A minibinder for a Colletotrichum cell wall protein

A tyrosine, with its broad aromatic ring and polar hydroxyl, sat amid the helices of the site studied here. The target was a cell wall protein from the Colletotrichum gloeosporioides species complex, and the binder an 87-residue helical protein. All structures and effects on binding were computed, and none was measured.

Target sequence: MKFSIPVVLFAAGAVAAPSSVKLNERQLSALTQVLTPVLQGLQSFDVTLNAYTGGPGQELLNVANNVIAGVRAAANAVAPVQPLSESEAGGFVGLGQQLDIAGYKFIADLNAQVPVFAQSGICPETLNWVTQVGDGVLDLKTAVFSKFPNNGGDANDVEEFRKLFSAVEQRLKECSAPPSGGCSAYCGKDHNGWNNGQEGKGEKGEKGEKGKKGAKDDCKKKY

Starting binder: MNELLKFYAEKLEKLKKQLEEIKKMKPSEEAKEIYEIIKELRKRMINLFEELLKIGITKESRELVEKFVESFMEFKRYVREYKRLVQ

Modelled complex:
């Protein structure tokens, strides 16, 4: 029974505290409940990202998987939310700005860390989870803006974030590629298998005799 | 040039156009103060961007990037408030 009685008395008696009920904010409240944990998760991930100085990146991967699951769950939770009123959309501005700040900061910190990822040899693994984070964030942003009048209007920055994620993904693709010379056709086991009749290298028509030895030395020194 | 830096440069050009558009509106006295804040935020963002061009997007420039992003968000907030006041 909580304090529903003032609301009931107001509805039944047309009395004193109409201002104590905000039934027209249900959709804003639903979005806020879904998105506050997303904001907190992304801010926490950014701290972990900035703390990374090298090594296998297992903590980054673990936190990334939690964030990926979280944004996907949030997108699903947003789907049944009904369109926001103009008043509710106005009430979202503060949280929306915090989410945008967290997103821009995360992307900038990813860019700043690309050299560390490259030196640590984890660009391929990083590209993999960055792509999933990006796809999840874009899907969530799209779902959220679909609840706003005019699809969020000038506040809709889905395409801005798409460009930003694509750019950092491209940098990670570049640092994932073998060097243009040297041992790229034959890089060690971490890049391609050794007993591979499958010679996934650039030259064709060669008969594989395969000593993989020379290639492994150079591949480990890149970057 | 880093693609993030290219994005910031494009954003600054868009902010310049937004500032010119709101300059044409007839501000109330309250809105005039907000207009000056918007101008100062753009100046700050330009100065931060020039430093970022010298240093790049690195671990050492994280505070500059953070300030740039915060100023960008405040610019957007004050432009929205300005437009609300002059309607």
């Amino acid at each position: 029974m909580k304090f529903s009685i003032p609301v009931v008395l107001f509805a039944a008696g047309a009395v004193a505290a109409p201002s104590s009920v905000k039934l027209n904010e249900r959709q804003l409240s639903a979005l806020t409940q879904v998105l506050t944990p997303v904001l907190q998760g992304l801010q926490s991930f950014d701290v972990t990202l900035n703390a990374y100085t090298g090594g296998p990146g297992q903590e980054l991967l673990n936190v990334a998987n939690n964030v990926i699951a979280g944004v996907r769950a949030a997108a699903n939770a947003v789907a049944p939310v009904q369109p926001l009123s103009e008043s509710e959309a106005g009430g979202f501005v503060g949280l929306g700005q915090q989410l945008d700040i967290a997103g821009y900061k995360f992307i900038a910190d990813l860019n700043a860390q690309v050299p560390v990822f490259a030196q640590s040899g984890i660009c391929p693994e990083t590209l993999n989870w960055v792509t999933q984070v990006g796809d999840g964030v874009l899907d969530l942003k799209t779902a959220v803006f679909s609840k706003f009048p005019n699809n969020g209007g000038d506040a809709n920055d889905v395409e801005e974030f798409r460009k930003l994620f694509s750019a950092v993904e491209q940098r990670l693709k570049e640092c994932s590629a073998p060097p243009s010379g040297g041992c790229s056709a034959y890089c060690g086991k971490d890049h391609n298998g050794w007993n591979n009749g499958q010679e996934g290298k650039g030259e064709k028509g060669e008969k594989g005799e395969k000593g993989k030895k020379g290639a492994k030395d150079d591949c480990k020194k890149k970057y | 040039m880093n693609e993030l830096l290219k994005f910031y440069a494009e954003k600054l050009e868009k902010l310049k156009k937004q500032l010119e558009e709101i300059k044409k509106m007839k501000p109330s006295e309250e809105a005039k103060e907000i207009y000056e804040i918007i101008k100062e935020l753009r100046k700050r963002m330009i100065n931060l961007f020039e430093e970022l061009l010298k240093i790049g997007i690195t671990k050492e420039s994280r505070e500059l990037v953070e300030k740039f992003v915060e100023s960008f968000m405040e610019f957007k907030r004050y432009v929205r408030e300005y437009k609300r006041l002059v309607q």

In the starting model, the binder's first and third helices met the target, with Phe7, Val69, Phe72 and Met73 gathered around that tyrosine, target Tyr104. Each design made substitutions in the best binder so far, termed the template, and was compared with it.

The first design, Leu4Lys, replaced a first-helix leucine that lay against target Ala108 and Asn111. It was predicted to bind far more weakly, and no reliable complex emerged. A charged side chain was probably ill suited to this close, uncharged contact.

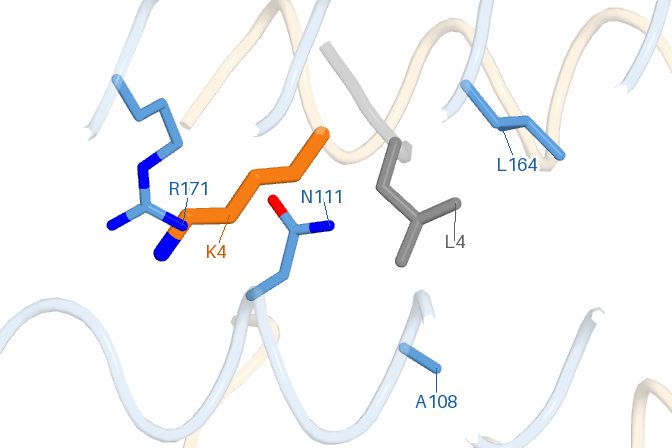
Leu4Lys overlaid on the earlier pose near target Ala108 and Asn111, with the old side chain gray, the new one orange and target residues blue. Only one of the repeated predictions is pictured each time, with dashes for its possible hydrogen bonds; the text goes by what most predictions agree on, which may be fewer bonds.

Val65Pro altered a third-helix residue that only grazed target Ala108. The substitution was predicted to diminish binding sharply and left the placement uncertain. Proline lacks a backbone amide hydrogen and may have distorted the helix.

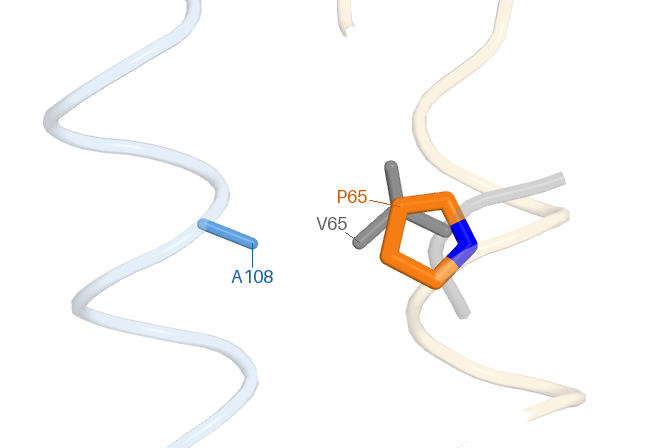
Val65Pro beside target Ala108.

Ile57Thr changed a loop residue resting on target Ala112. Much weaker binding was predicted, without a dependable pose. Threonine is also branched but is smaller and polar, suggesting that this contact needed hydrophobic bulk.

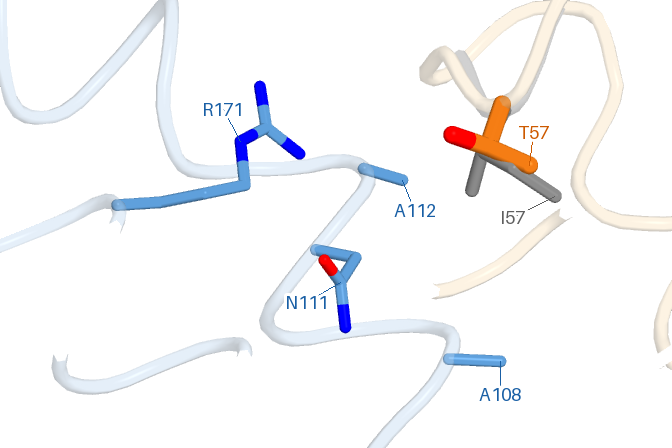
Ile57Thr overlaid on the earlier pose near target Asn111 and Ala112.

Asn2Thr/Glu66Gln/Lys76Thr/Arg80Gln replaced residues that lightly touched the target: Asn2 at Asn111 and Arg171, Glu66 at Lys105, Lys76 at Asp100, and Arg80 at Val93 and Gln97. The set was predicted to diminish binding greatly, and could not be placed with confidence. Removing charges opposite Lys105 and Asp100 may have contributed.

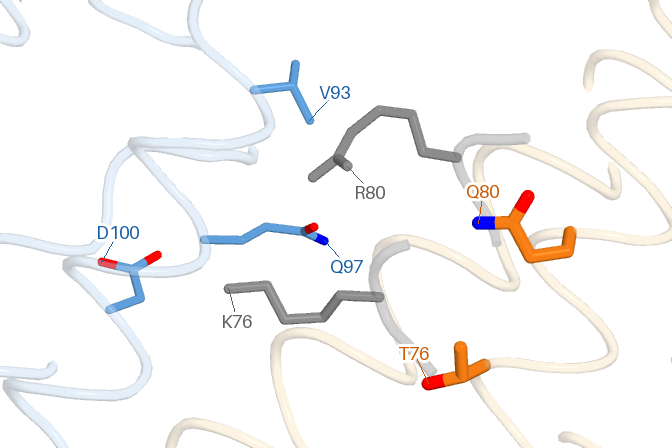
Arg80Gln and Lys76Thr overlaid on the earlier pose near target Val93, Gln97 and Asp100.

In Glu3Lys/Ile57Trp/Arg62Lys/Glu66Ala, the original residues met target Ala167, Ala112, Asn50 and Lys105, respectively, with Arg62 hydrogen bonding to both Asn50 and Gln113. This design was predicted to bind much more weakly. No convincing complex remained to distinguish crowding by tryptophan from the loss of polar interactions.

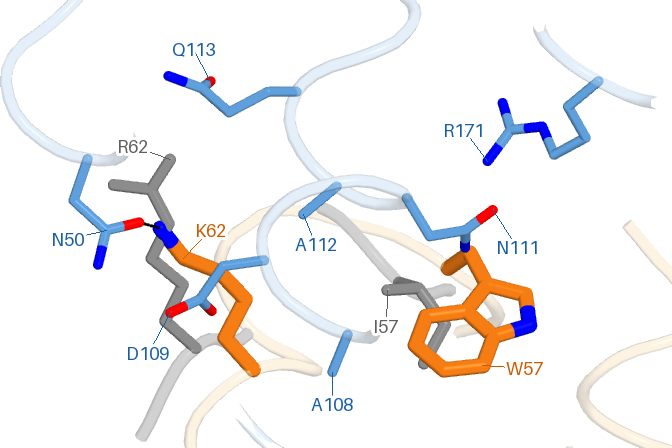
Arg62Lys and Ile57Trp near target Asn50, Ala112 and Gln113.

Ile57Gly/Lys59Leu/Val69Leu/Arg77Ser changed the loop contact with target Ala112, a lysine skimming target Thr53 and Ala112, a valine against target Ile101 and Tyr104, and an arginine against target Gln97. Predicted binding fell steeply and the pose was unresolved. Losing the Ile57 side chain was one plausible cause, in keeping with Ile57Thr.

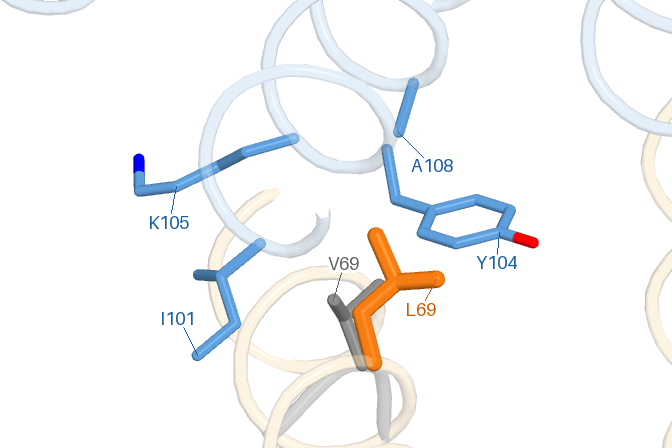
Val69Leu overlaid on the earlier pose near target Ile101 and Tyr104.

Glu3Thr/Leu4Tyr/Phe72Trp/Arg77Met involved residues lying on target Ala167, Ala108 and Asn111, Tyr104, and Gln97, in that order. Binding was predicted to stay about the same, so the template was kept. Thr3 and Trp72 retained the old partners, while Met77 met target Val93. Tyr4 hydrogen bonded to the target backbone at Tyr104 and Ala108 and extended its packing to Ile107 and Leu164. These added contacts brought the combination no net benefit.

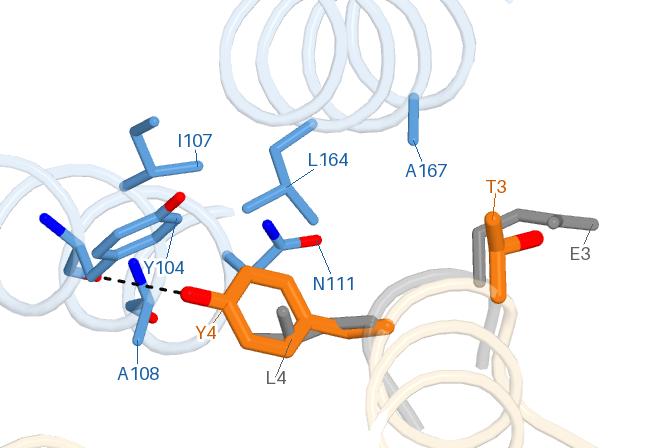
Leu4Tyr and Glu3Thr near target Tyr104, Ala108, Leu164 and Ala167.

Arg80Lys exchanged a third-helix residue that brushed target Val93 and Gln97. It was predicted to boost binding greatly and became the template. Lys80 itself made no consistent contact, but the binder shifted. Its first helix lost contacts while its second engaged, with Arg42 forming salt bridges to target Asp154 and Glu160, and Ile46 lying against Glu160. This arrangement probably accounted for the gain, although the contacts did not explain why lysine favored it.

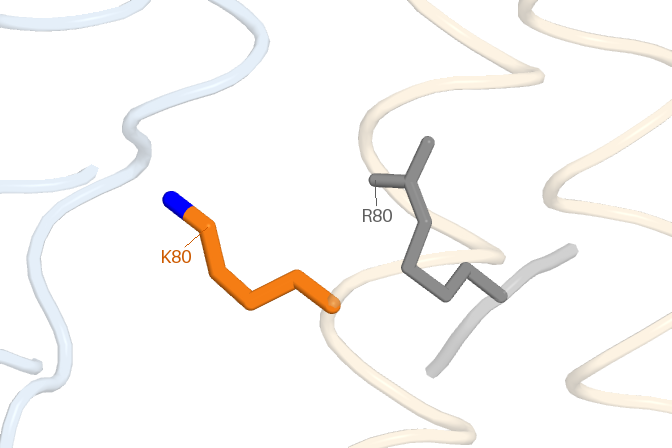
Arg80Lys, with the old binder overlaid on the new pose and no target residue near enough to draw.

On this template, Glu29Asp/Ile55Lys/Arg62Lys/Val69Leu altered Glu29 and Ile55, neither in regular contact with the target, along with Arg62, loosely touching target Asn50, Asp109 and Ala112, and Val69, against target Tyr104. The design was predicted to bind far more weakly and yielded no trustworthy pose. Arg62Lys and Val69Leu had both appeared in unfavorable combinations before, but neither was tested alone.

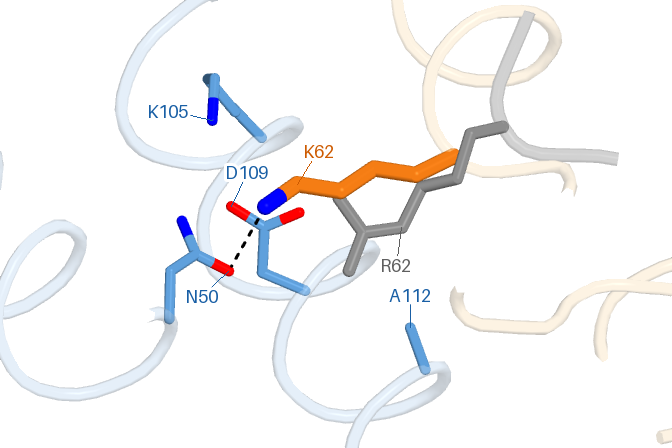
Arg62Lys near target Asn50, Asp109 and Ala112.

Glu66Asp shortened a third-helix side chain that now had no persistent target partner. It was predicted to diminish binding severely. Asp66 formed a salt bridge with target Lys105, but the binder moved, regaining first-helix contacts and losing those of Arg42 and Ile46 with target Asp154 and Glu160. The new salt bridge was apparently poor compensation for the second-helix interactions.

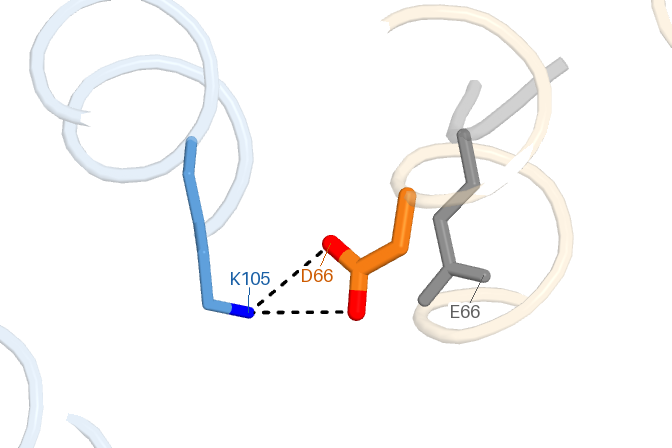
Glu66Asp beside target Lys105.

Ile57Val/Arg62Lys/Val65Thr/Met73Ile came next. Ile57 lay on target Asn111 and Ala112, its backbone hydrogen bonding to the former, while Arg62 and Val65 made only glancing contacts. Met73 stretched across target Gln97, Asp100, Ile101 and Tyr104. Far weaker binding was predicted, with no secure placement. Shorter side chains at 57 and 73 may have lacked the necessary reach, though the causes could not be separated.

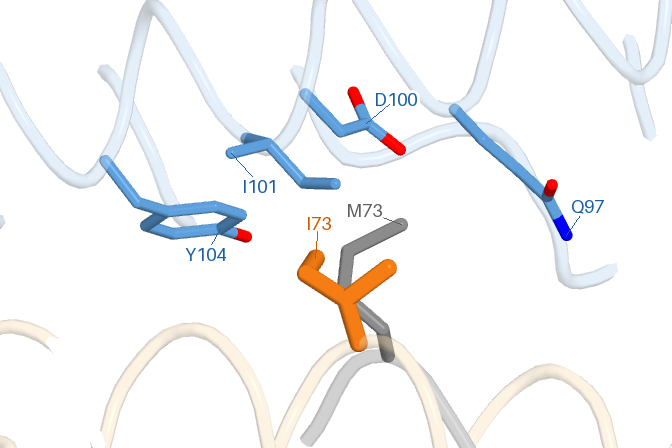
Met73Ile near target Gln97, Asp100, Ile101 and Tyr104.

Arg77His replaced a third-helix arginine just within reach of target Gln97. The resulting binder was predicted to bind much more weakly. It adopted a different pose, with His77 grazing target Val93 and Gln97. Such slight contacts did not explain the loss.

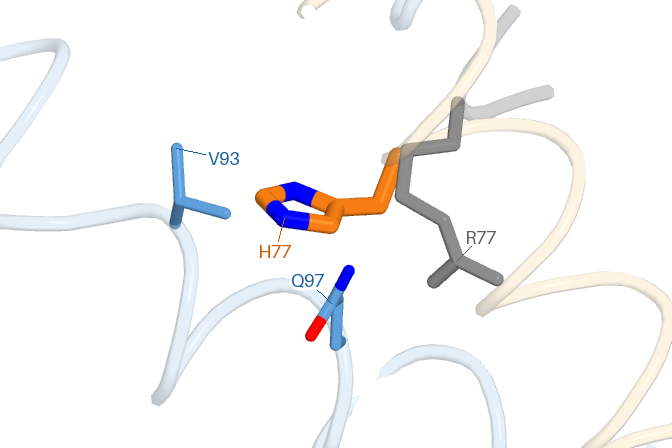
Arg77His near target Val93 and Gln97.

Leu4Ile/Lys11Ile/Val69Ile/Phe72Leu combined changes at first-helix positions now lacking stable target contacts with changes at third-helix positions bearing on target Tyr104. The design was predicted to bind more tightly and was adopted as the template. Ile69 and Leu72 stayed against the tyrosine, while Ile4 and Ile11 remained disengaged. Binder Asn47 gained a hydrogen bond to target Lys163, and Ile46 lost touch with target Leu164. A better fit around the ring was possible, but no single substitution could be credited.

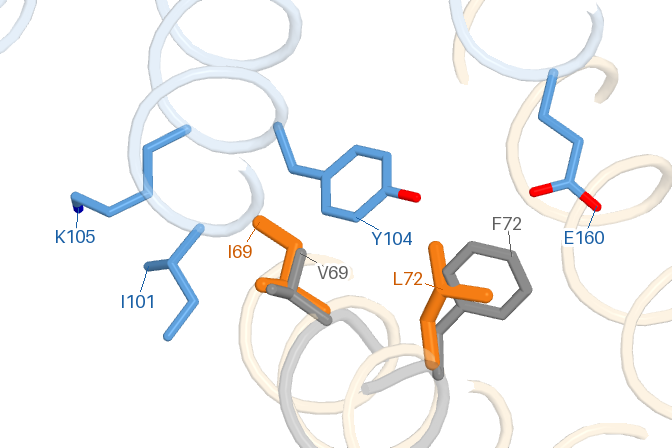
Val69Ile and Phe72Leu near target Ile101 and Tyr104.

Arg77Gln returned to the arginine at the edge of target Gln97. Predicted binding was essentially unchanged, and the template stood. Gln77 kept the faint contact, and binder Arg62 gained a salt bridge to target Asp109. Position 77 thus seemed not to require a positive charge.

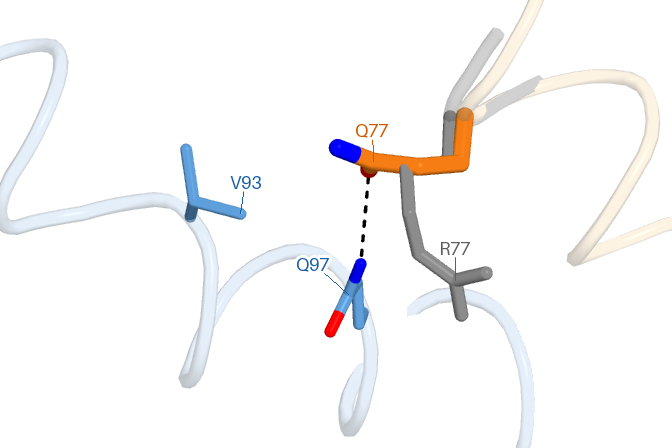
Arg77Gln near target Val93 and Gln97.

Phe7Val reduced a first-helix side chain that no longer held a target contact. It was predicted to diminish binding. Val7 likewise had no partner, but binder Met73 lost contact with target Tyr104 and Arg62 approached the like-charged target Lys105, although Lys39 gained a salt bridge to target Asp154. The phenylalanine may have supported the interface indirectly, through the binder's own packing.

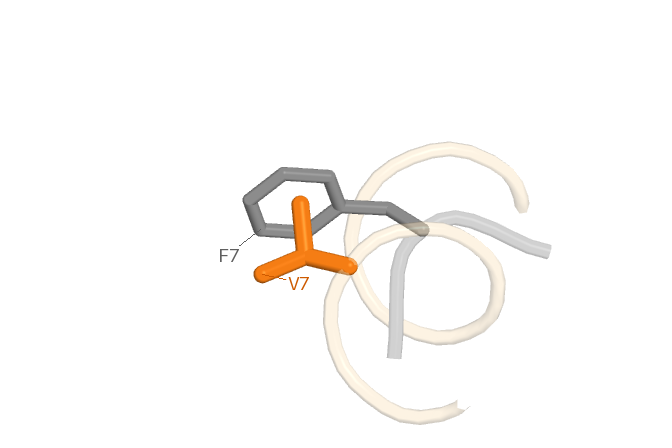
Phe7Val, with the old binder overlaid on the new pose and no target residue near enough to draw.

The best design overall carried Leu4Ile/Lys11Ile/Val69Ile/Phe72Leu/Arg80Lys. It was predicted to bind far more tightly than the starting binder, through a confidently modelled interface.

Final binder: MNEILKFYAEILEKLKKQLEEIKKMKPSEEAKEIYEIIKELRKRMINLFEELLKIGITKESRELVEKFIESLMEFKRYVKEYKRLVQ

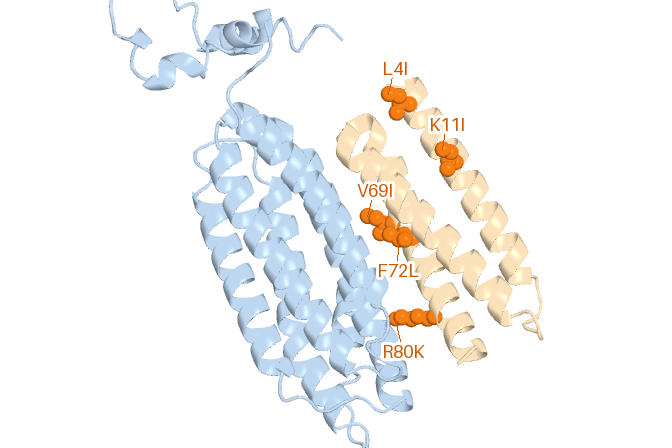
The final complex, with the target pale blue, the binder pale orange and side chains differing from the start as orange spheres.

The predictions favored a binder that presented its second and third helices and enclosed target Tyr104 with the hydrophobic Phe49, Ile69, Leu72 and Met73. Nonpolar bulk also suited Leu53, against target Ile107, Leu164 and Ala167, and Ile57, against target Asn111 and Ala112. Around these lay complementary polar groups: binder Arg42 paired with target Asp154 and Glu160, Lys76 with Asp100 and Asp157, and Glu50 and Asn47 with Lys163. The second-helix preferences rested on modelled contacts rather than direct substitution. Lysine was favored at 80, and the models argued against threonine at 57, proline at 65, aspartate at 66, histidine at 77, valine at 7 and, in the starting pose, lysine at 4. An added salt bridge was not favored when it came at the expense of the second helix's contacts.